The target was the ribosome assembly cofactor RimP from Mycoplasmopsis felifaucium.

Target sequence: MNWKTFLVDKFKEQIKDVKITNEFGAQCLDICVNTTDLSELDKLSVEINSFIDNSGKELNYDVVSIHSPGFDTDLNVDDLANYIDSDLEFKLIKNIDKKDFYIGKLVEVNSNIAKVKWNCKGQFRTVEIPFENIKKVSLYFKF

Starting nanobody, numbered sequentially along the chain: DVQLQASGGGSVQAGGSLRLSCVASQNISSFPLIGWYRQVPGSQRERVALIYLGGLIYAGSVEGRFTISRDNAKNSIYLQMNNLKPEDSAVYYCRANNPGSYWGQGTQVTVSS

Modelled complex:
């Protein structure tokens, strides 16, 4: 199934691009629309979802993203408190316990330290990640 | 503190539709993360549909059938659920973050064969 052709044939210039990406910890169908207005994005998303639903075609991706141009999934480290109780992927500058990344739930932010509860081979553990050691952090959607 | 109140759950037969509502005590339309999660007893909460940094993100299992939307004038977000299946049965929770994490009390959705 070529989802780009399928969607672009229906929506023409309203869709800027359709890609398969690896974001949010998952294989993602990434639909970029040509509007930057959030009200128009919401309206178009209703039409896109209805079109997909009415097609009867199976979607074989874990996640679907519908967004404007310039959408950036990387989080600003200074805004991490906005994501308490979210599952995030942290990529590190310096390894902690011989790991250069952690995937887990952000449970607390104190004094520029992120406290992350993660699954270590079936046991939940907590790691403290200083903000200055965060190379990249983003939403982890697959679970 | 932000207070969230979810409603609109109920019982429907497979193939039916429901619309969930979540009313916030303040405007949440600009929050960096708002949306809907669901939970079946004995399982972890799973993400259903989110508005994340202005983008719309759906679990693949609900894409096309479920649509998240918002009404800024009513401080509300919605989940339109169409073509419901028994595996969609769960307690649905709304969520908003800015800063901190705020959760609604949940609303039960039950889909029978």
């Amino acid at each position: 199934m070529n989802w780009k052709t399928f969607l672009v044939d229906k929506f023409k210039e309203q869709i800027k691009d359709v890609k398969i990406t690896n974001e949010f910890g998952a294989q993602c169908l990434d639909i970029c629309v040509n509007t930057t207005d959030l009200s128009e994005l919401d309206k178009l998303s209703v039409e896109i979802n209805s079109f997909i639903d009415n097609s009867g075609k199976e979607l074989n991706y874990d996640v679907v993203s519908i967004h404007s141009p310039g959408f950036d999934t990387d989080l600003n480290v200074d805004d991490l408190a906005n994501y308490i109780d979210s599952d995030l992927e942290f990529k590190l500058i310096k390894n902690i316990d011989k790991k250069d990344f952690y995937i887990g739930k952000l449970v607390e932010v104190n004094s520029n330290i992120a406290k992350v509860k993660w699954n270590c081979k079936g046991q939940f553990r907590t790691v403290e990640i200083p903000f200055e050691n965060i190379k990249k952090v983003s939403l982890y959607f697959k679970f | 503190d932000v207070q969230l109140q979810a409603s609109g759950g109920g019982s429907v037969q497979a193939g039916g539709s429901l619309r969930l509502s979540c009313v916030a005590s303040q405007n949440i339309s600009s929050f960096p993360l708002i949306g809907w999660y669901r939970q079946v007893p004995g399982s972890q909460r799973e993400r259903v549909a989110l508005i994340y940094l202005g983008g719309l993100i759906y679990a693949g299992s609900v894409e096309g059938r479920f649509t998240i939307s918002r009404d800024n004038a009513k401080n509300s977000i919605y989940l339109q659920m169409n073509n419901l299946k028994p595996e969609d049965s769960a307690v649905y929770y709304c969520r908003a973050n800015n800063p901190g994490s705020y959760w609604g009390q949940g609303t039960q959705v039950t889909v029978s064969s």

All structures and binding effects described here were predicted by computation rather than measured in a laboratory.

## Variant 1: L50G and N98S

The binder mutations L50G in CDR2 and N98S in CDR3 together ranked far worse than the starting sequence. L50 had rested against target F141, whereas glycine made no lasting contact, and the salt bridge from binder R47 to target D87 also disappeared. Position 98 only grazed target N82 as either residue, so the lost leucine was the likelier cause.

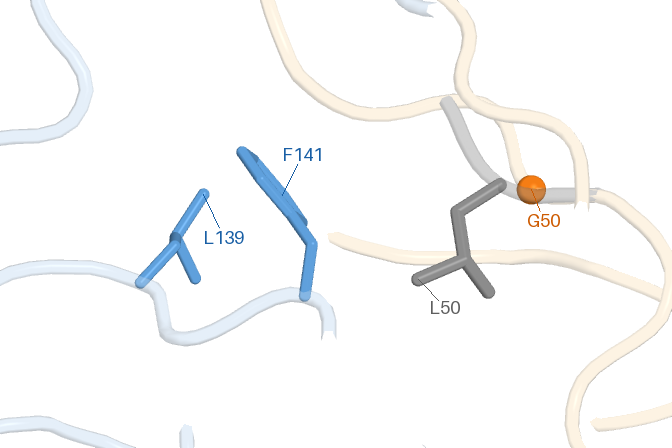
L50G beside target L139 and F141, with the old side chain in gray, the new in orange and target residues in blue. Dashes in these pictures mark polar contacts in a single prediction; the text follows the consensus of the predictions, so the two can differ.

## Variant 2: P32F and L53I

Combining P32F in CDR1 with L53I in CDR2 had a negative predicted effect. The phenylalanine kept proline's contact with target Y83 but exchanged N82 for L139, while I53 settled against target F71. The binder shifted, and its R47 and L50 lost their packing with target F141. The larger ring may have forced this movement.

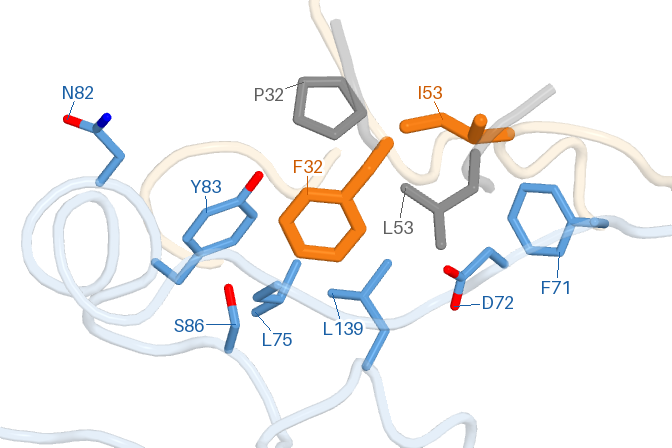
P32F and L53I among target residues including F71, N82, Y83 and L139.

## Variant 3: G55R and L56A

G55R and L56A, neighbors in CDR2, were predicted to be severely damaging. G55 had lain lightly against target I66, H67 and F71, and L56 had both packed against I66 and shared a backbone hydrogen bond with it. The variant could not be placed reliably on the target, so crowding by arginine and lost packing with alanine remained conjectures.

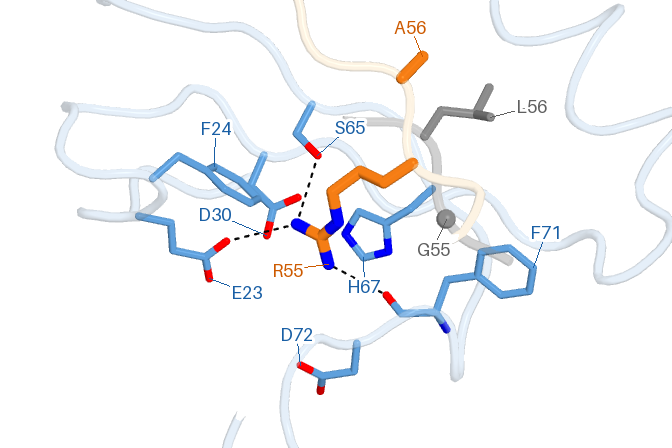
G55R and L56A with nearby target residues, including F24, S65, H67 and F71.

## Variant 4: G54L and N97F

With G54L in CDR2 and N97F in CDR3, the binder was far inferior by the score. L54 reached target L38, which glycine had only brushed. F97 lay against target S86 but could not make asparagine's hydrogen bond to the backbone of target I84. The added hydrophobic bulk apparently failed to offset the losses, which included the salt bridge to target D87.

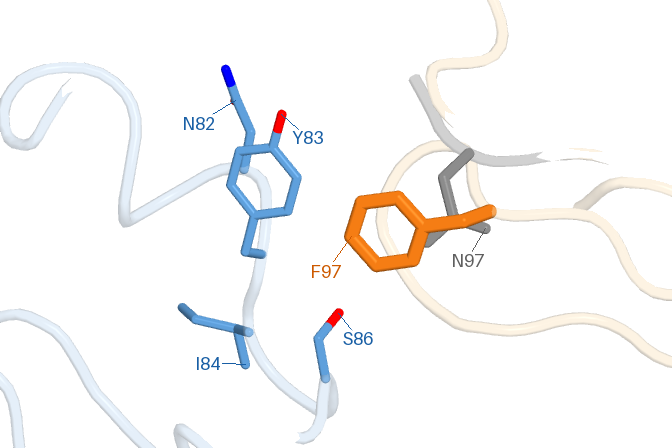
N97F beside target N82, Y83, I84 and S86.

## Variant 5: Y52L

The single CDR2 mutation Y52L ranked better, and this variant became the parent sequence. Tyrosine had contacted target F24, F71, L75, Y83 and L139 and hydrogen-bonded to the T73 backbone. Leucine retained only F71 and L139. Nearby, however, binder G54 gained a backbone hydrogen bond with target S68, and binder L56 gained packing against target L41 and S45. The smaller side chain may have let the loop seat better, outweighing the contacts it gave up.

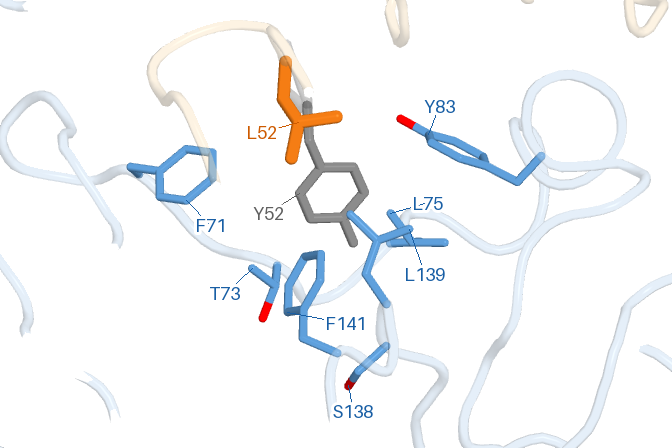
Y52L among target residues including F71, T73, Y83 and L139.

## Variant 6: L33W and L52Y

Introducing L33W in CDR1 along with the reversion L52Y was expected to hurt. L33 had packed against target Y83, but tryptophan merely skimmed S86 and L139. The restored tyrosine met target D72, T73 and L139 and lost leucine's contact with F71. Given variant 5, the reversion probably contributed, leaving the tryptophan's share uncertain.

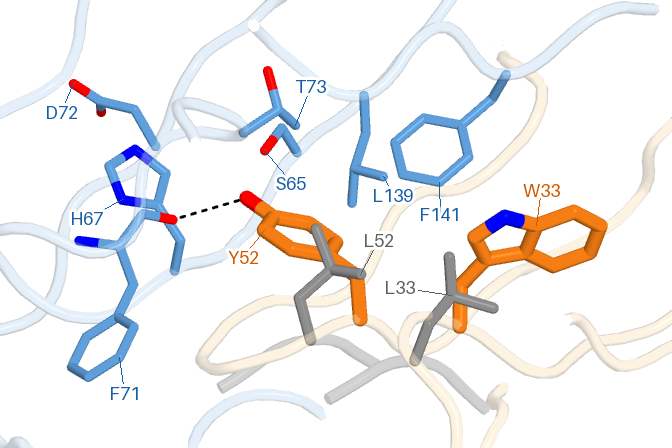
L52Y and L33W with target residues including F71, D72, T73 and L139.

## Variant 7: G55R and P99L

The predicted effect of G55R with the CDR3 mutation P99L was strongly negative. In the parent sequence, G55 sat close to target L41, I66, H67 and F71, and P99 leaned on target N82. No dependable complex emerged for the variant. Since variant 3 also carried G55R, the result suggested little room for a long, charged side chain there, although neither variant isolated it.

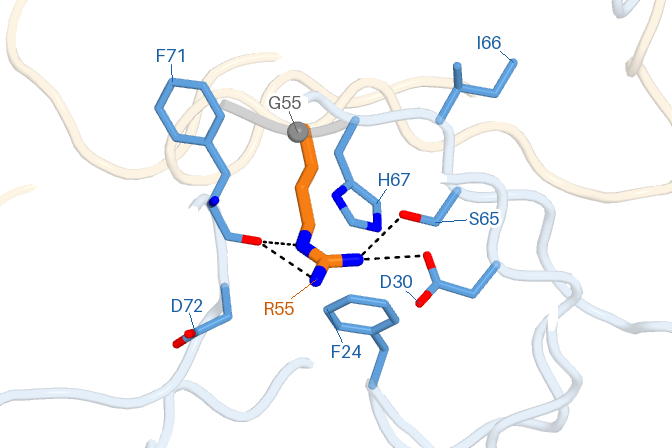
G55R near target residues including I66, H67, F71 and D72.

## Variant 8: P32S and R95I

P32S in CDR1 and R95I in CDR3 gave a design inferior to the parent sequence by the score. Position 32 moved from target N82 to Y83. R95 had packed against target D85 and hydrogen-bonded to S86 and the I84 backbone, whereas isoleucine found no stable partner. Binder S101 also traded its bond to target D85 for one to the I84 backbone. A shorter, nonpolar side chain seemed poorly matched to these polar groups.

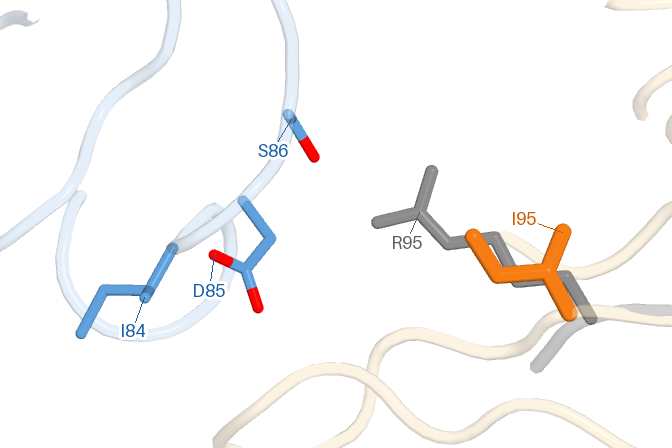
R95I beside target I84, D85 and S86.

## Variant 9: L53W and Y58L

The CDR2 pair L53W and Y58L ranked much worse. L53 had made only glancing contact with target L38 and F71. Y58 had packed against and hydrogen-bonded to target N49, while its backbone paired with target V64. Leucine lacks tyrosine's ring and hydroxyl, and tryptophan may have been too large, but the modelled complex was too uncertain to support either explanation.

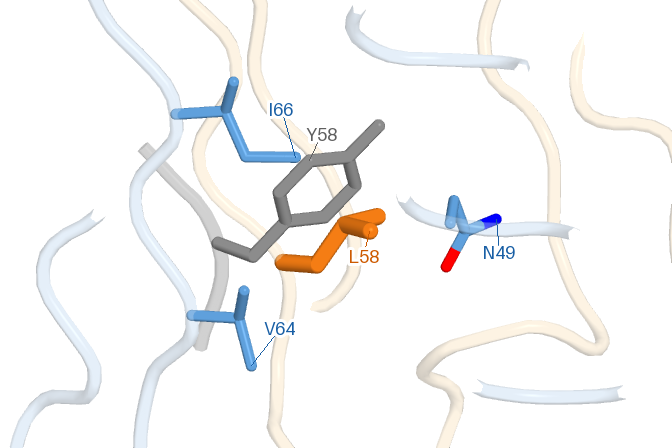
Y58L with target N49, V64 and I66.

## Variant 10: L52Y and P99L

Paired this time with P99L, the reversion L52Y was predicted to be damaging. L99 kept proline's contact with target N82 and added A81. Tyrosine recovered target F24, L75 and the bond to the T73 backbone, but binder G54 lost its bond to target S68, and binder L56 left target S45. This partly undid the gains of variant 5, supporting the idea that tyrosine's own contacts came at its neighbors' expense.

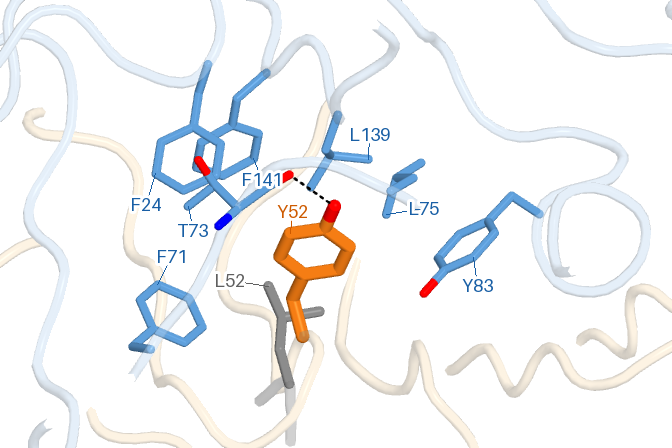
L52Y among target residues including F24, T73, L75 and L139.

## Variant 11: Y58M and N97F

Y58M and N97F together were expected to hurt considerably. They removed the side chains that had hydrogen-bonded to target N49 and to the backbone of target N82 and I84, respectively. The variant had no trustworthy binding geometry. Its result echoed variants 4 and 9, hinting that polar groups mattered at these positions, though each replacement had come with a second mutation.

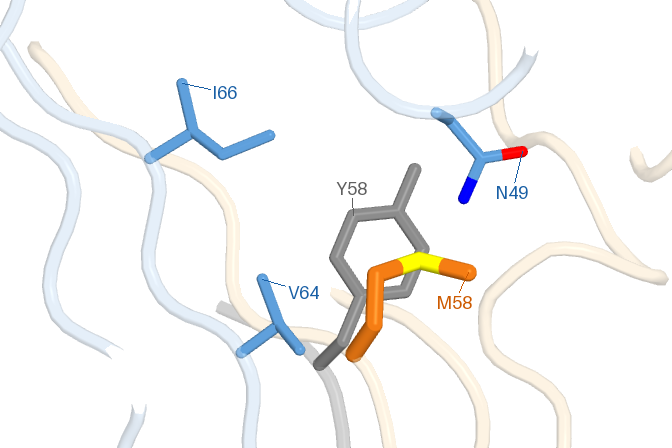
Y58M beside target N49, V64 and I66.

## Variant 12: L50T and L56G

Replacing two CDR2 leucines through L50T and L56G made the binder markedly inferior by the score. L50 had no persistent target contact in the parent sequence, but L56 lay against target L41 and S45 and paired with the I66 backbone. The variant's position on the target was unresolved. Glycine would remove that packing and loosen the backbone, making L56G the more plausible cause.

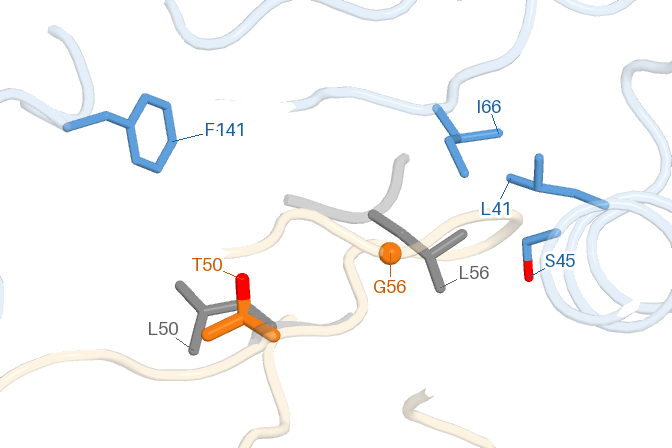
L56G and L50T, overlaid on the parent sequence's pose, with target L41, S45, I66 and F141.

## Variant 13: L56P

On its own, L56P was predicted to be highly damaging. No reliable arrangement of the two proteins was found, and here position 56 alone was responsible. Proline has no backbone NH to donate and fits poorly into a paired strand, so it probably disrupted the pairing with target I66 as well as the packing against L41 and S45.

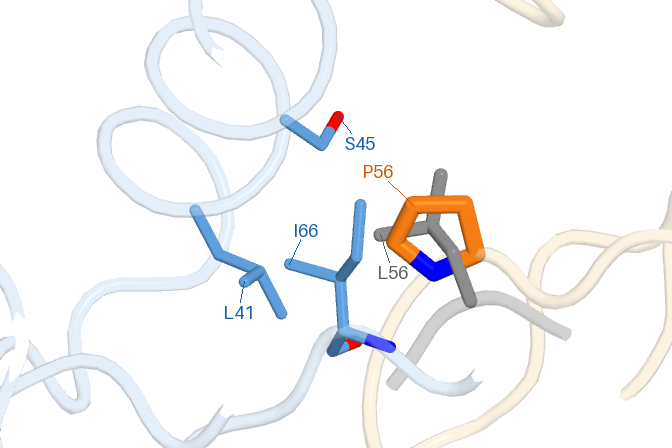
L56P, overlaid on the parent sequence's pose, with target L41, S45 and I66.

## Variant 14: L56I and N98S

L56I with N98S had a positive predicted effect, and both entered the parent sequence. Isoleucine preserved the packing against target L41 and S45 and the backbone bond with I66, while serine, like asparagine, only grazed target N82. The contacts therefore did not explain the gain. Isoleucine's preference for extended strands may have helped, but the two mutations were not separated.

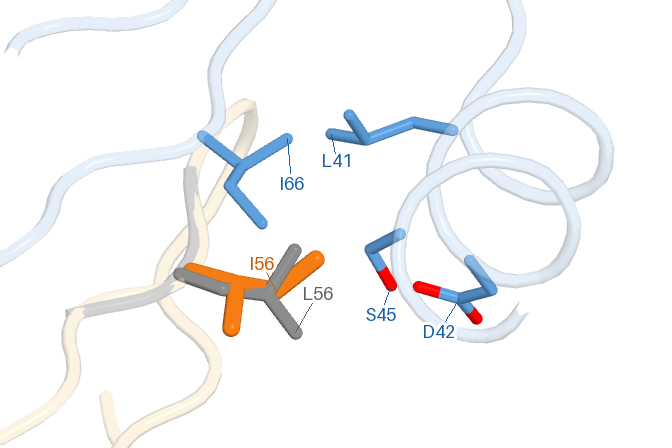
L56I beside target L41, D42, S45 and I66.

## Variant 15: L53I and P99Q

The variant carrying L53I and P99Q was superior by the score, and both mutations were kept. Position 53 stayed in slight contact with target F71. Where proline had rested on target A81, Q99 hydrogen-bonded to target N82 through both backbone and side chain, a plausible source of the gain. Elsewhere, binder R95 gained a bond to the target D85 backbone, and binder T67 replaced Y58 as a hydrogen-bond partner of target N49.

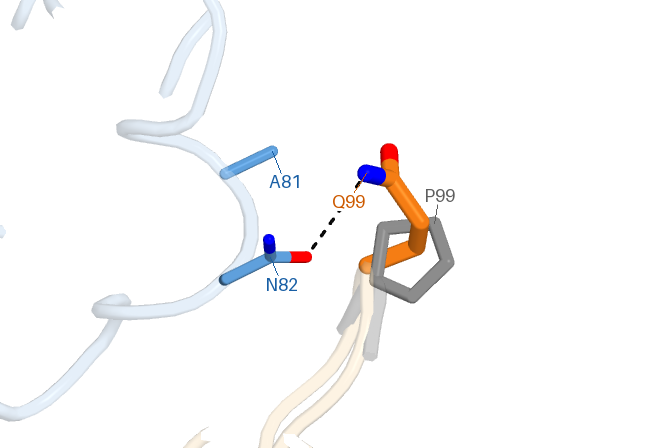
P99Q beside target A81 and N82.

## The final design and the target's preferences

The best design carried Y52L, L53I, L56I, N98S and P99Q. It ranked far better than the start, and its interface was predicted with confidence.

Final sequence: DVQLQASGGGSVQAGGSLRLSCVASQNISSFPLIGWYRQVPGSQRERVALILIGGIIYAGSVEGRFTISRDNAKNSIYLQMNNLKPEDSAVYYCRANSQGSYWGQGTQVTVSS

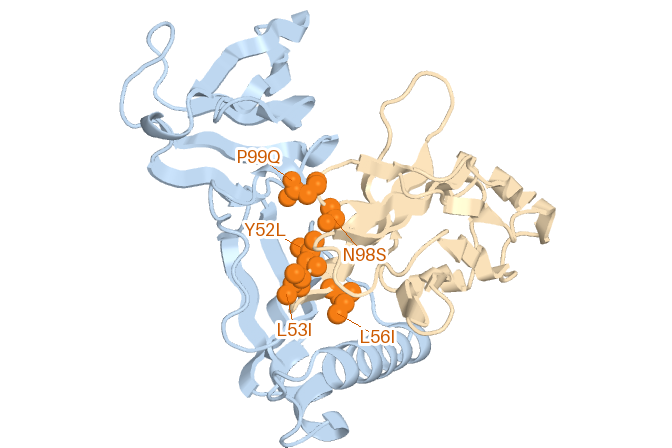
The final complex, with the target in pale blue, the binder in pale orange and side chains that differ from the start as orange spheres.

The predictions favored backbone pairing as the core of recognition, with binder G54, I56, Y58 and G60 bonded to target S68, I66, V64 and D62, respectively. Medium-sized aliphatic side chains suited this region: binder L52 and I57 met target F71, and I56 met target L41 and S45. Glycine at 54 and 55 and tyrosine at 58 appeared worth keeping, on the evidence of paired mutations. The binder's framework also took part, with R47 against target F141 and F143, T67 bonded to target N49, and R70 in a salt bridge with target D42.

In CDR3, the predictions favored polar side chains, with R95, N97, Q99 and S101 hydrogen-bonding along target N82 to S86. They disfavored proline at binder position 56 and tyrosine in place of leucine at 52. Less directly, they argued against shrinking positions 50 or 56, adding bulk at 32, 33 or 53 to 55, and replacing the hydrogen-bond donors at 95 and 97 with hydrophobic residues.